Scientist: The target is a putative two-component sensor kinase from Bifidobacteriaceae, possibly a single domain of it: MRQPAVPAEVGIAAQRAGLQSLIDEEESRLEALGFTGDNLLAEPCRPLTPETMRLLAGLLEELYANIANHADPGEWYAICVTFDTDAIHVSASDTIASDDTRLGLGSGLDRYRTIIETCGGTFQTHTEQAHWQLEAVIPINGDR

The starting design is a 74-residue minibinder: SPSEETAEINLEQFRIIIENFRQGQYREEDVFVMMDKGMGWLEEKGLKEQLEEAKRLRREFEAAAAERRRREGQ

Structure prediction before any mutation:
Amino acid sequence: MRQPAVPAEVGIAAQRAGLQSLIDEEESRLEALGFTGDNLLAEPCRPLTPETMRLLAGLLEELYANIANHADPGEWYAICVTFDTDAIHVSASDTIASDDTRLGLGSGLDRYRTIIETCGGTFQTHTEQAHWQLEAVIPINGDR
Amino acid sequence: SPSEETAEINLEQFRIIIENFRQGQYREEDVFVMMDKGMGWLEEKGLKEQLEEAKRLRREFEAAAAERRRREGQ
Repeated sequence: MRQPAVPAEVGIAAQRAGLQSLIDEEESRLEALGFTGDNLLAEPCRPLTPETMRLLAGLLEELYANIANHADPGEWYAICVTFDTDAIHVSASDTIASDDTRLGLGSGLDRYRTIIETCGGTFQTHTEQAHWQLEAVIPINGDR
Repeated sequence: SPSEETAEINLEQFRIIIENFRQGQYREEDVFVMMDKGMGWLEEKGLKEQLEEAKRLRREFEAAAAERRRREGQ
């Protein structure tokens, strides 16, 4: 298993490319299931630690699984990721399927809430009628 | 309608994305792809008023992109 140790600007581009590749794969799966939606990924301000990369990648995978399992494929979903010097901001939205009766956060997303809040971040969800939204802030503190 | 509500949420997200783009986030081409895909969805759903607003926002984004290119290339 290769683990790149690269200069800052090369490392940032490689990290963004890896995250975009993960997103592209998840987007293809949702498209095959009949979903329509979008994603936007900014570029990190600085190289992320492997731990922070794994957390972000894992959260993204779980968000896509949540959409596949709970969202109305006839309604637009969205996932956006932006970067500050000290934090990653992840937002997601979808429309909960009319036949979905599950309440609250799924066990996978609840695990990520716990991880993020334990490291000093925030993890907030909001449901208004059928519209579900998430805002998560992951601190960038693995190199300090 | 549910789709109309979704469209209004998505239009507000477009506005936020344009502002984040002005601040240096995102690649220009990625935002265009997102907007064009969203307009296709609005057209498919027959949401004419929302589609016209999306077209206005796309023009706003075109201007923002030109301005950012000037800042970054000048």

Where do they meet?

Colleague: Binder helix 1 runs past target Glu75, Trp76, Ser93 and His131. The following loop lies against target Leu40 to Ala42 and Thr82, and helix 2 returns past Leu40 toward Trp76. These structures and all binding effects are computed, not measured, and may be mistaken. Each variant is built on and compared with the template, the best design so far.

Scientist: Binder Trp41, in helix 2, rests against target Thr36, Glu75 and Trp76. Does W41S make the binder stick better?

Colleague: No, predicted binding is far worse, and no reliable bound arrangement emerges. Serine is probably much too small to replace the broad indole ring.

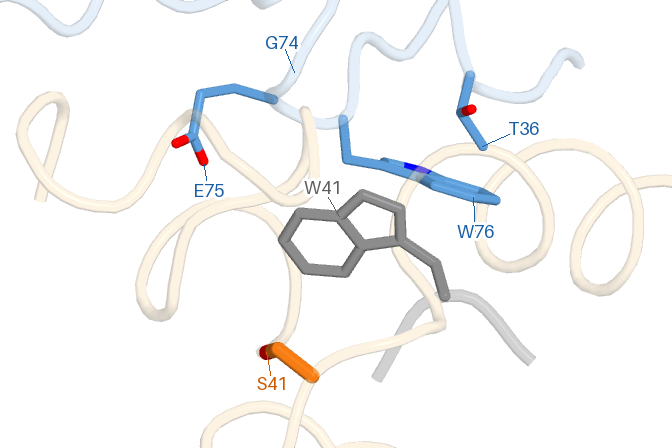
W41S is laid onto the template's pose near target Thr36, Glu75 and Trp76, with the old side chain gray, the new one orange and target residues blue. Throughout, dashed lines are the polar contacts of just the one model drawn; some don't hold up in repeat predictions, and the text doesn't count them.

Scientist: Binder Met35, also in helix 2, has no consistent target contact. What does M35N do to affinity?

Colleague: It lowers predicted affinity sharply, leaving the binder's placement uncertain. Interface contacts don't explain this. Methionine may support the binder's own fold, which polar asparagine, a poor helix former, could disturb.

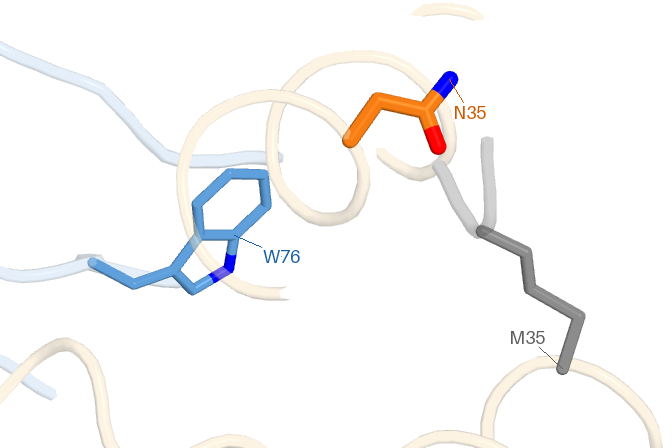
M35N is laid onto the template's pose near target Trp76.

Scientist: Should I prioritize W41Y, putting a different ring against target Thr36, Glu75 and Trp76?

Colleague: No, predicted binding falls. Tyrosine keeps contact with target Trp76 and hydrogen-bonds to Glu75, but loses Thr36. That bond apparently cannot make up for the smaller ring.

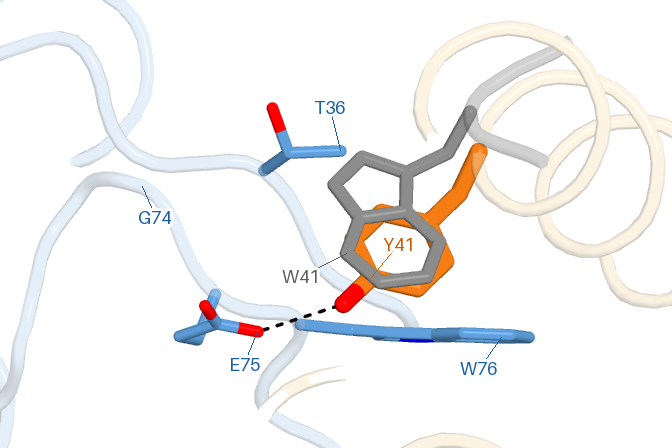
W41Y is shown with target Thr36, Glu75 and Trp76.

Scientist: Binder Gly38, in helix 2, only grazes target Trp76. Does G38S improve binding?

Colleague: Yes, modelled binding improves, and this becomes the template. Serine settles against target Trp76, probably filling a small gap while steadying the helix. Binder Asn10 gains a hydrogen bond to that tryptophan and binder Lys37 a salt bridge to target Glu27, although binder Val31 leaves target Leu40.

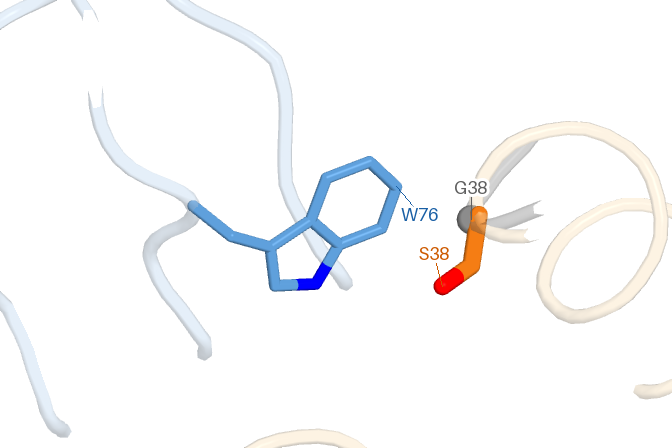
G38S is shown beside target Trp76.

Scientist: Binder Trp41 now lies against target Glu75 and Trp76. How does W41H affect affinity?

Colleague: It lowers predicted affinity. Histidine touches target Thr36 and Trp76 but not Glu75, and binder Asn10 loses its hydrogen bond. As with serine and tyrosine, a smaller side chain seems a poor substitute.

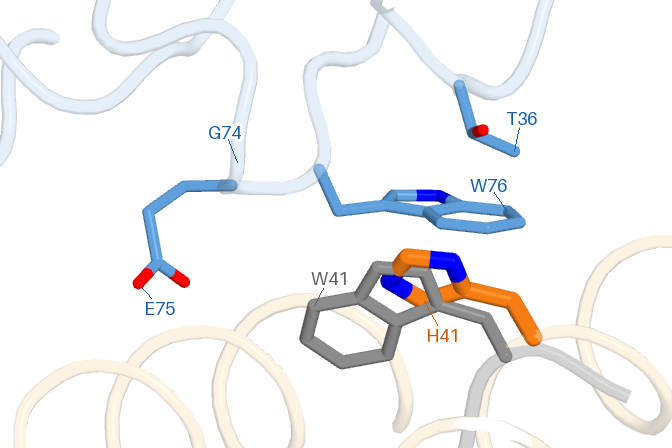
W41H is shown with target Thr36, Glu75 and Trp76.

Scientist: Binder Glu5, in helix 1, hydrogen-bonds to target His131. Is E5D worth prioritizing?

Colleague: Not particularly; predicted binding is about the same, so the template stays. The shorter aspartate gives up that bond and only brushes target Gln129, suggesting the bond contributes little.

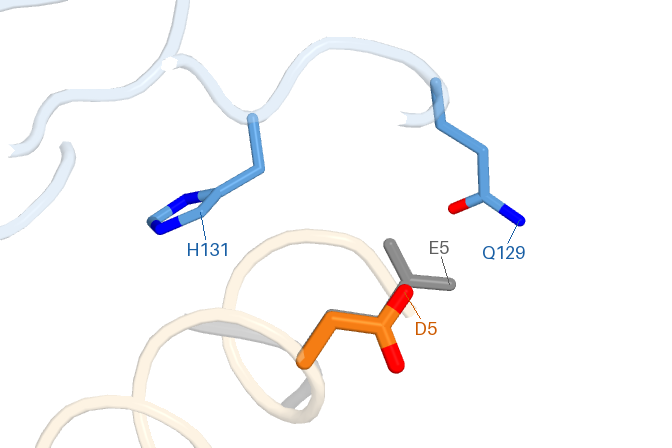
E5D is shown with target Gln129 and His131.

Scientist: Binder Tyr26, in the loop, nestles against target Leu40, Leu41, Ala42 and Thr82. Does Y26L tighten binding?

Colleague: No, computed binding is far worse. Leucine keeps target Leu40 and Ala42 but loses Leu41 and Thr82. This patch seems to need the reach and flat face of a ring, beyond hydrophobicity alone.

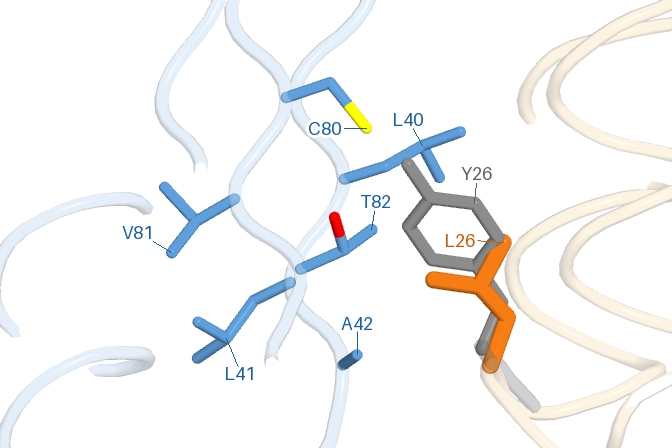
Y26L is shown with target Leu40, Leu41, Ala42 and Thr82.

Scientist: What does Y26V/W41Y do, changing both that loop tyrosine and the binder tryptophan beside target Glu75 and Trp76?

Colleague: It greatly lowers predicted affinity, with no dependable pose. W41Y already hurt on the earlier template, and valine is even shorter than leucine. Both mutations plausibly contribute, but their shares can't be separated.

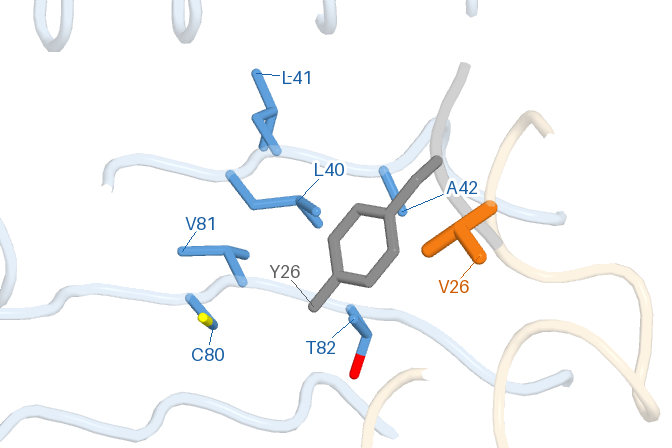
Y26V is shown with target Leu40, Leu41, Ala42 and Thr82.

Scientist: Binder Met34, in helix 2, touches target Asp38 and Leu40. Should I prioritize M34K?

Colleague: No, binding is expected to fall. Lysine forms a salt bridge with target Glu27 and contacts Asn39 and Leu40, but leaves Asp38. Placing a charge beside that leucine may cost more than the bridge returns.

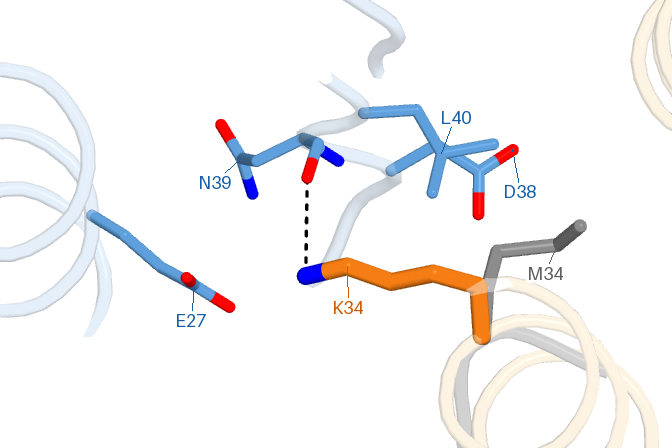
M34K is shown with target Glu27, Asp38, Asn39 and Leu40.

Scientist: A turn beyond Met34, binder Lys37 pairs with target Glu27, touches Thr36 and Trp76, and hydrogen-bonds to the Gly37 backbone. Does M34N/K37E help?

Colleague: No, predicted binding stays roughly where it was, and neither mutation is kept. Binder Asn34 touches target Leu40 and bonds to the Asn39 backbone. Binder Glu37 loses lysine's contacts and sits near the similarly charged target Glu27. A gain may offset a loss, or both changes may matter little.

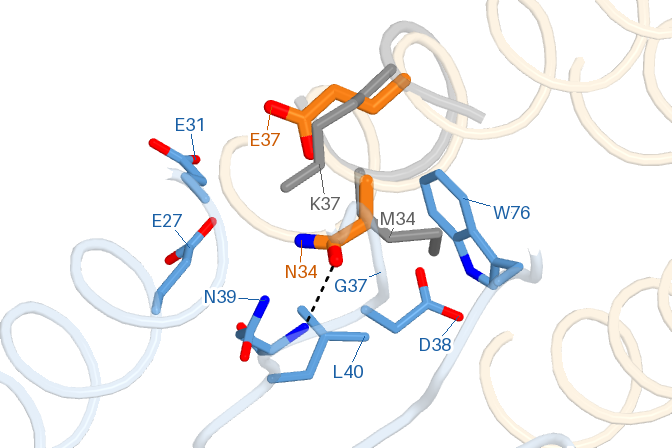
M34N/K37E is shown with target Glu27, Gly37, Asn39, Leu40 and Trp76.

Scientist: Binder Ile9, in helix 1, leans on target His131. What does I9Q do to affinity?

Colleague: Nothing meaningful in the prediction, so isoleucine stays. Glutamine hardly reaches target His131. Together with E5D, this suggests that edge of the site supplies little grip.

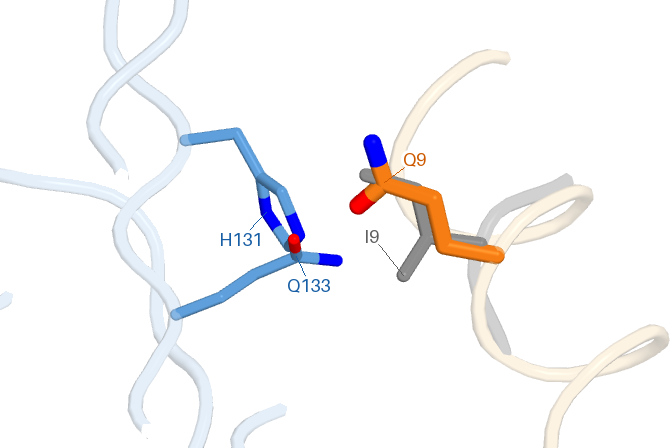
I9Q is shown with target His131 and Gln133.

Scientist: Early in helix 1, binder Ser3 and Thr6 hydrogen-bond to target Glu75, and the threonine also rests on target Glu75 and Trp76. Does S3Y/T6N deserve priority?

Colleague: Yes, predicted binding rises, and both mutations enter the template. Binder Tyr3 covers target Gly74 and Glu75, while binder Asn6 keeps threonine's packing and bonds to the target Trp76 backbone. Binder Glu5 loses its bond to target His131. Broader coverage or the backbone bond could explain the gain, but neither mutation is tested alone.

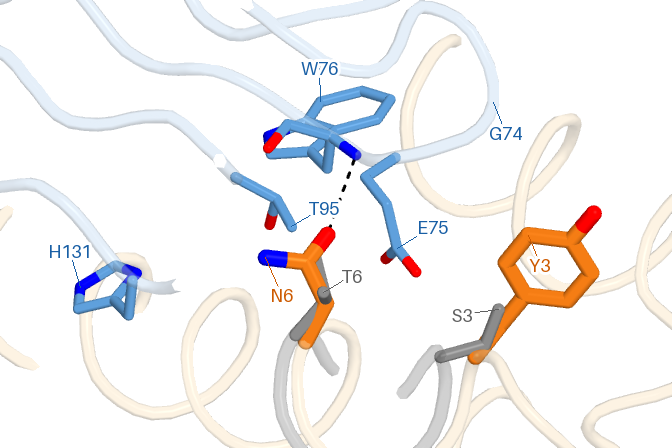
S3Y/T6N is shown with target Gly74, Glu75 and Trp76.

Scientist: Binder Met34 still contacts target Asp38 and Leu40. Does M34F make the binder hold tighter?

Colleague: Yes, modelled binding improves greatly, making this the template. Phenylalanine keeps those contacts and adds target Asn39, Trp76 and Ala78. Binder Asn6 and Gln13 also gain hydrogen bonds to target Glu75 and Trp76, respectively. The rigid, uncharged ring probably fills the space between target Leu40 and Trp76, which methionine, lysine and asparagine don't span.

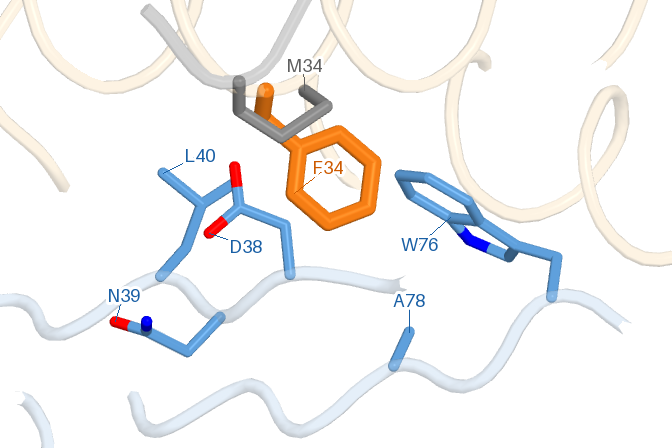
M34F is shown with target Asp38, Asn39, Leu40, Trp76 and Ala78.

Scientist: Binder Gln13, in helix 1, now hydrogen-bonds to target Trp76 and Ser93. How does Q13Y change affinity?

Colleague: Predicted affinity holds steady, so glutamine stays. Tyrosine lies across target Ala78, Cys80, Ser91 and Ser93, bonding to Ser91 and the Ala92 backbone. Those gains may merely balance losing glutamine's bonds and the one from binder Asn6 to target Glu75.

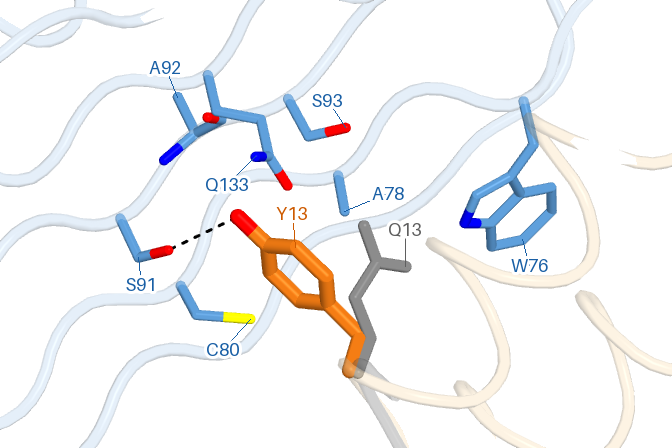
Q13Y is shown with target Trp76, Ala78, Cys80, Ser91, Ala92 and Ser93.

Scientist: Binder Asp30, in helix 2, forms a salt bridge with target Arg16. Should I favor D30T?

Colleague: There's no particular reason to; computed binding is essentially unchanged, and it isn't kept. Threonine only skims target Arg16 and Leu40. The lost bridge may be worth little because water competes for both charges.

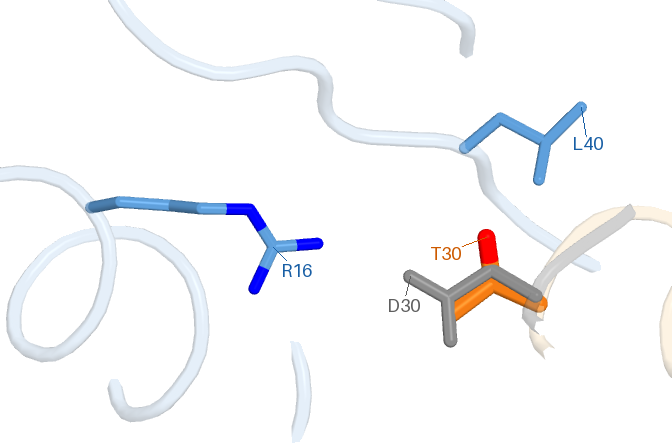
D30T is shown with target Arg16 and Leu40.

Scientist: Binder Asn10, in helix 1, sits against target Trp76. Does N10V strengthen binding?

Colleague: No, predicted binding stays about level, so asparagine remains. Valine also rests on target Trp76, suggesting that similar bulk is enough here, whether polar or not.

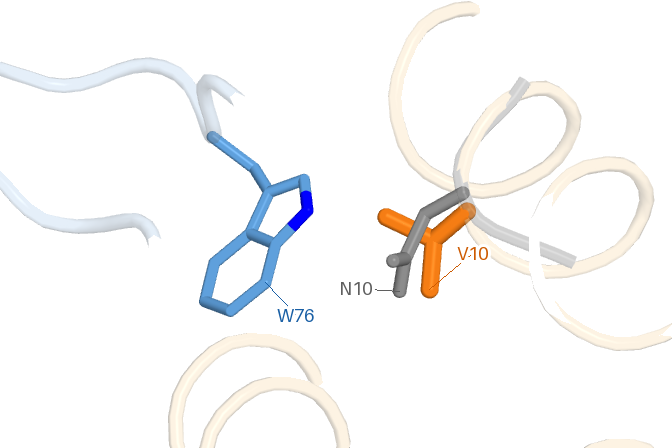
N10V is shown beside target Trp76.

Scientist: In the loop, binder Gln25 touches target Ala42 and Thr82 and bonds to the Phe83 backbone. Binder Arg27 lies against target Arg16, which is also positive. What does Q25H/R27H do to affinity?

Colleague: Nothing appreciable is predicted, and the template stays. Binder His25 retains only target Thr82, while binder His27 grazes target Arg16 and Glu43. Reduced repulsion might offset the lost contacts, though the pair can't establish that.

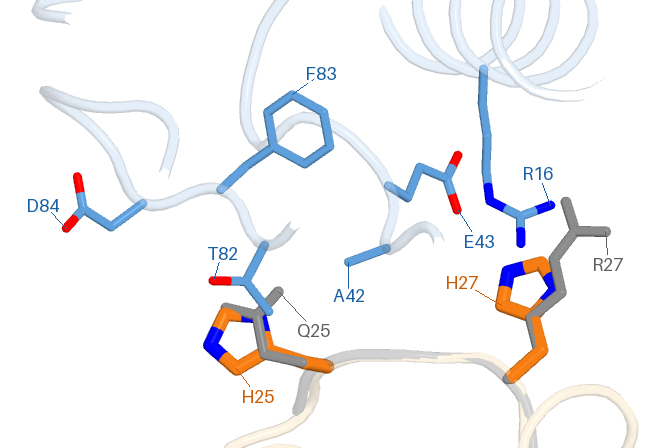
Q25H/R27H is shown with target Arg16, Ala42, Glu43, Thr82 and Phe83.

Scientist: Which design comes out best overall?

Colleague: The one carrying S3Y/T6N/M34F/G38S, with a confidently modelled interface and far better predicted binding than the start: SPYEENAEINLEQFRIIIENFRQGQYREEDVFVFMDKSMGWLEEKGLKEQLEEAKRLRREFEAAAAERRRREGQ

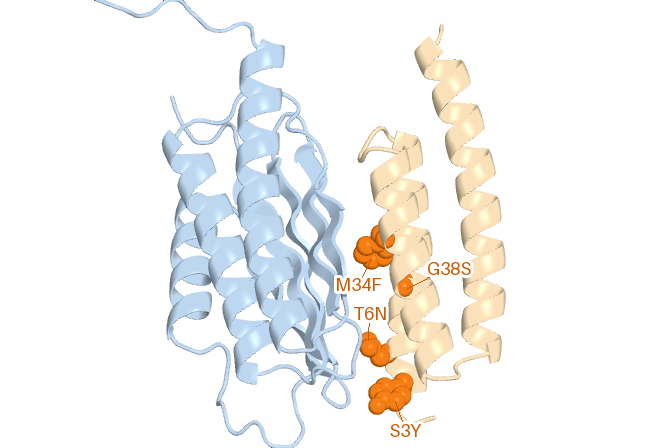
The final complex is shown with the target pale blue, the binder pale orange and the S3Y/T6N/M34F/G38S side chains as orange spheres.

Scientist: So what does this target want from a binder?

Colleague: The predictions favor aromatic side chains around target Leu40 and Trp76. Binder Tyr26 covers the Leu40 patch, binder Trp41 meets the Trp76 loop, and binder Phe34 spans the two. They also favor serine over glycine at binder position 38, and binder Tyr3 with Asn6 as a pair. Binder positions 5, 9, 10, 13 and 30 tolerate the mutations tried, so an extra hydrogen bond or salt bridge doesn't guarantee a gain. The predictions argue against shrinking binder Tyr26 or Trp41, putting lysine at position 34, or swapping Met35 for asparagine, even though that methionine has no steady partner on the target.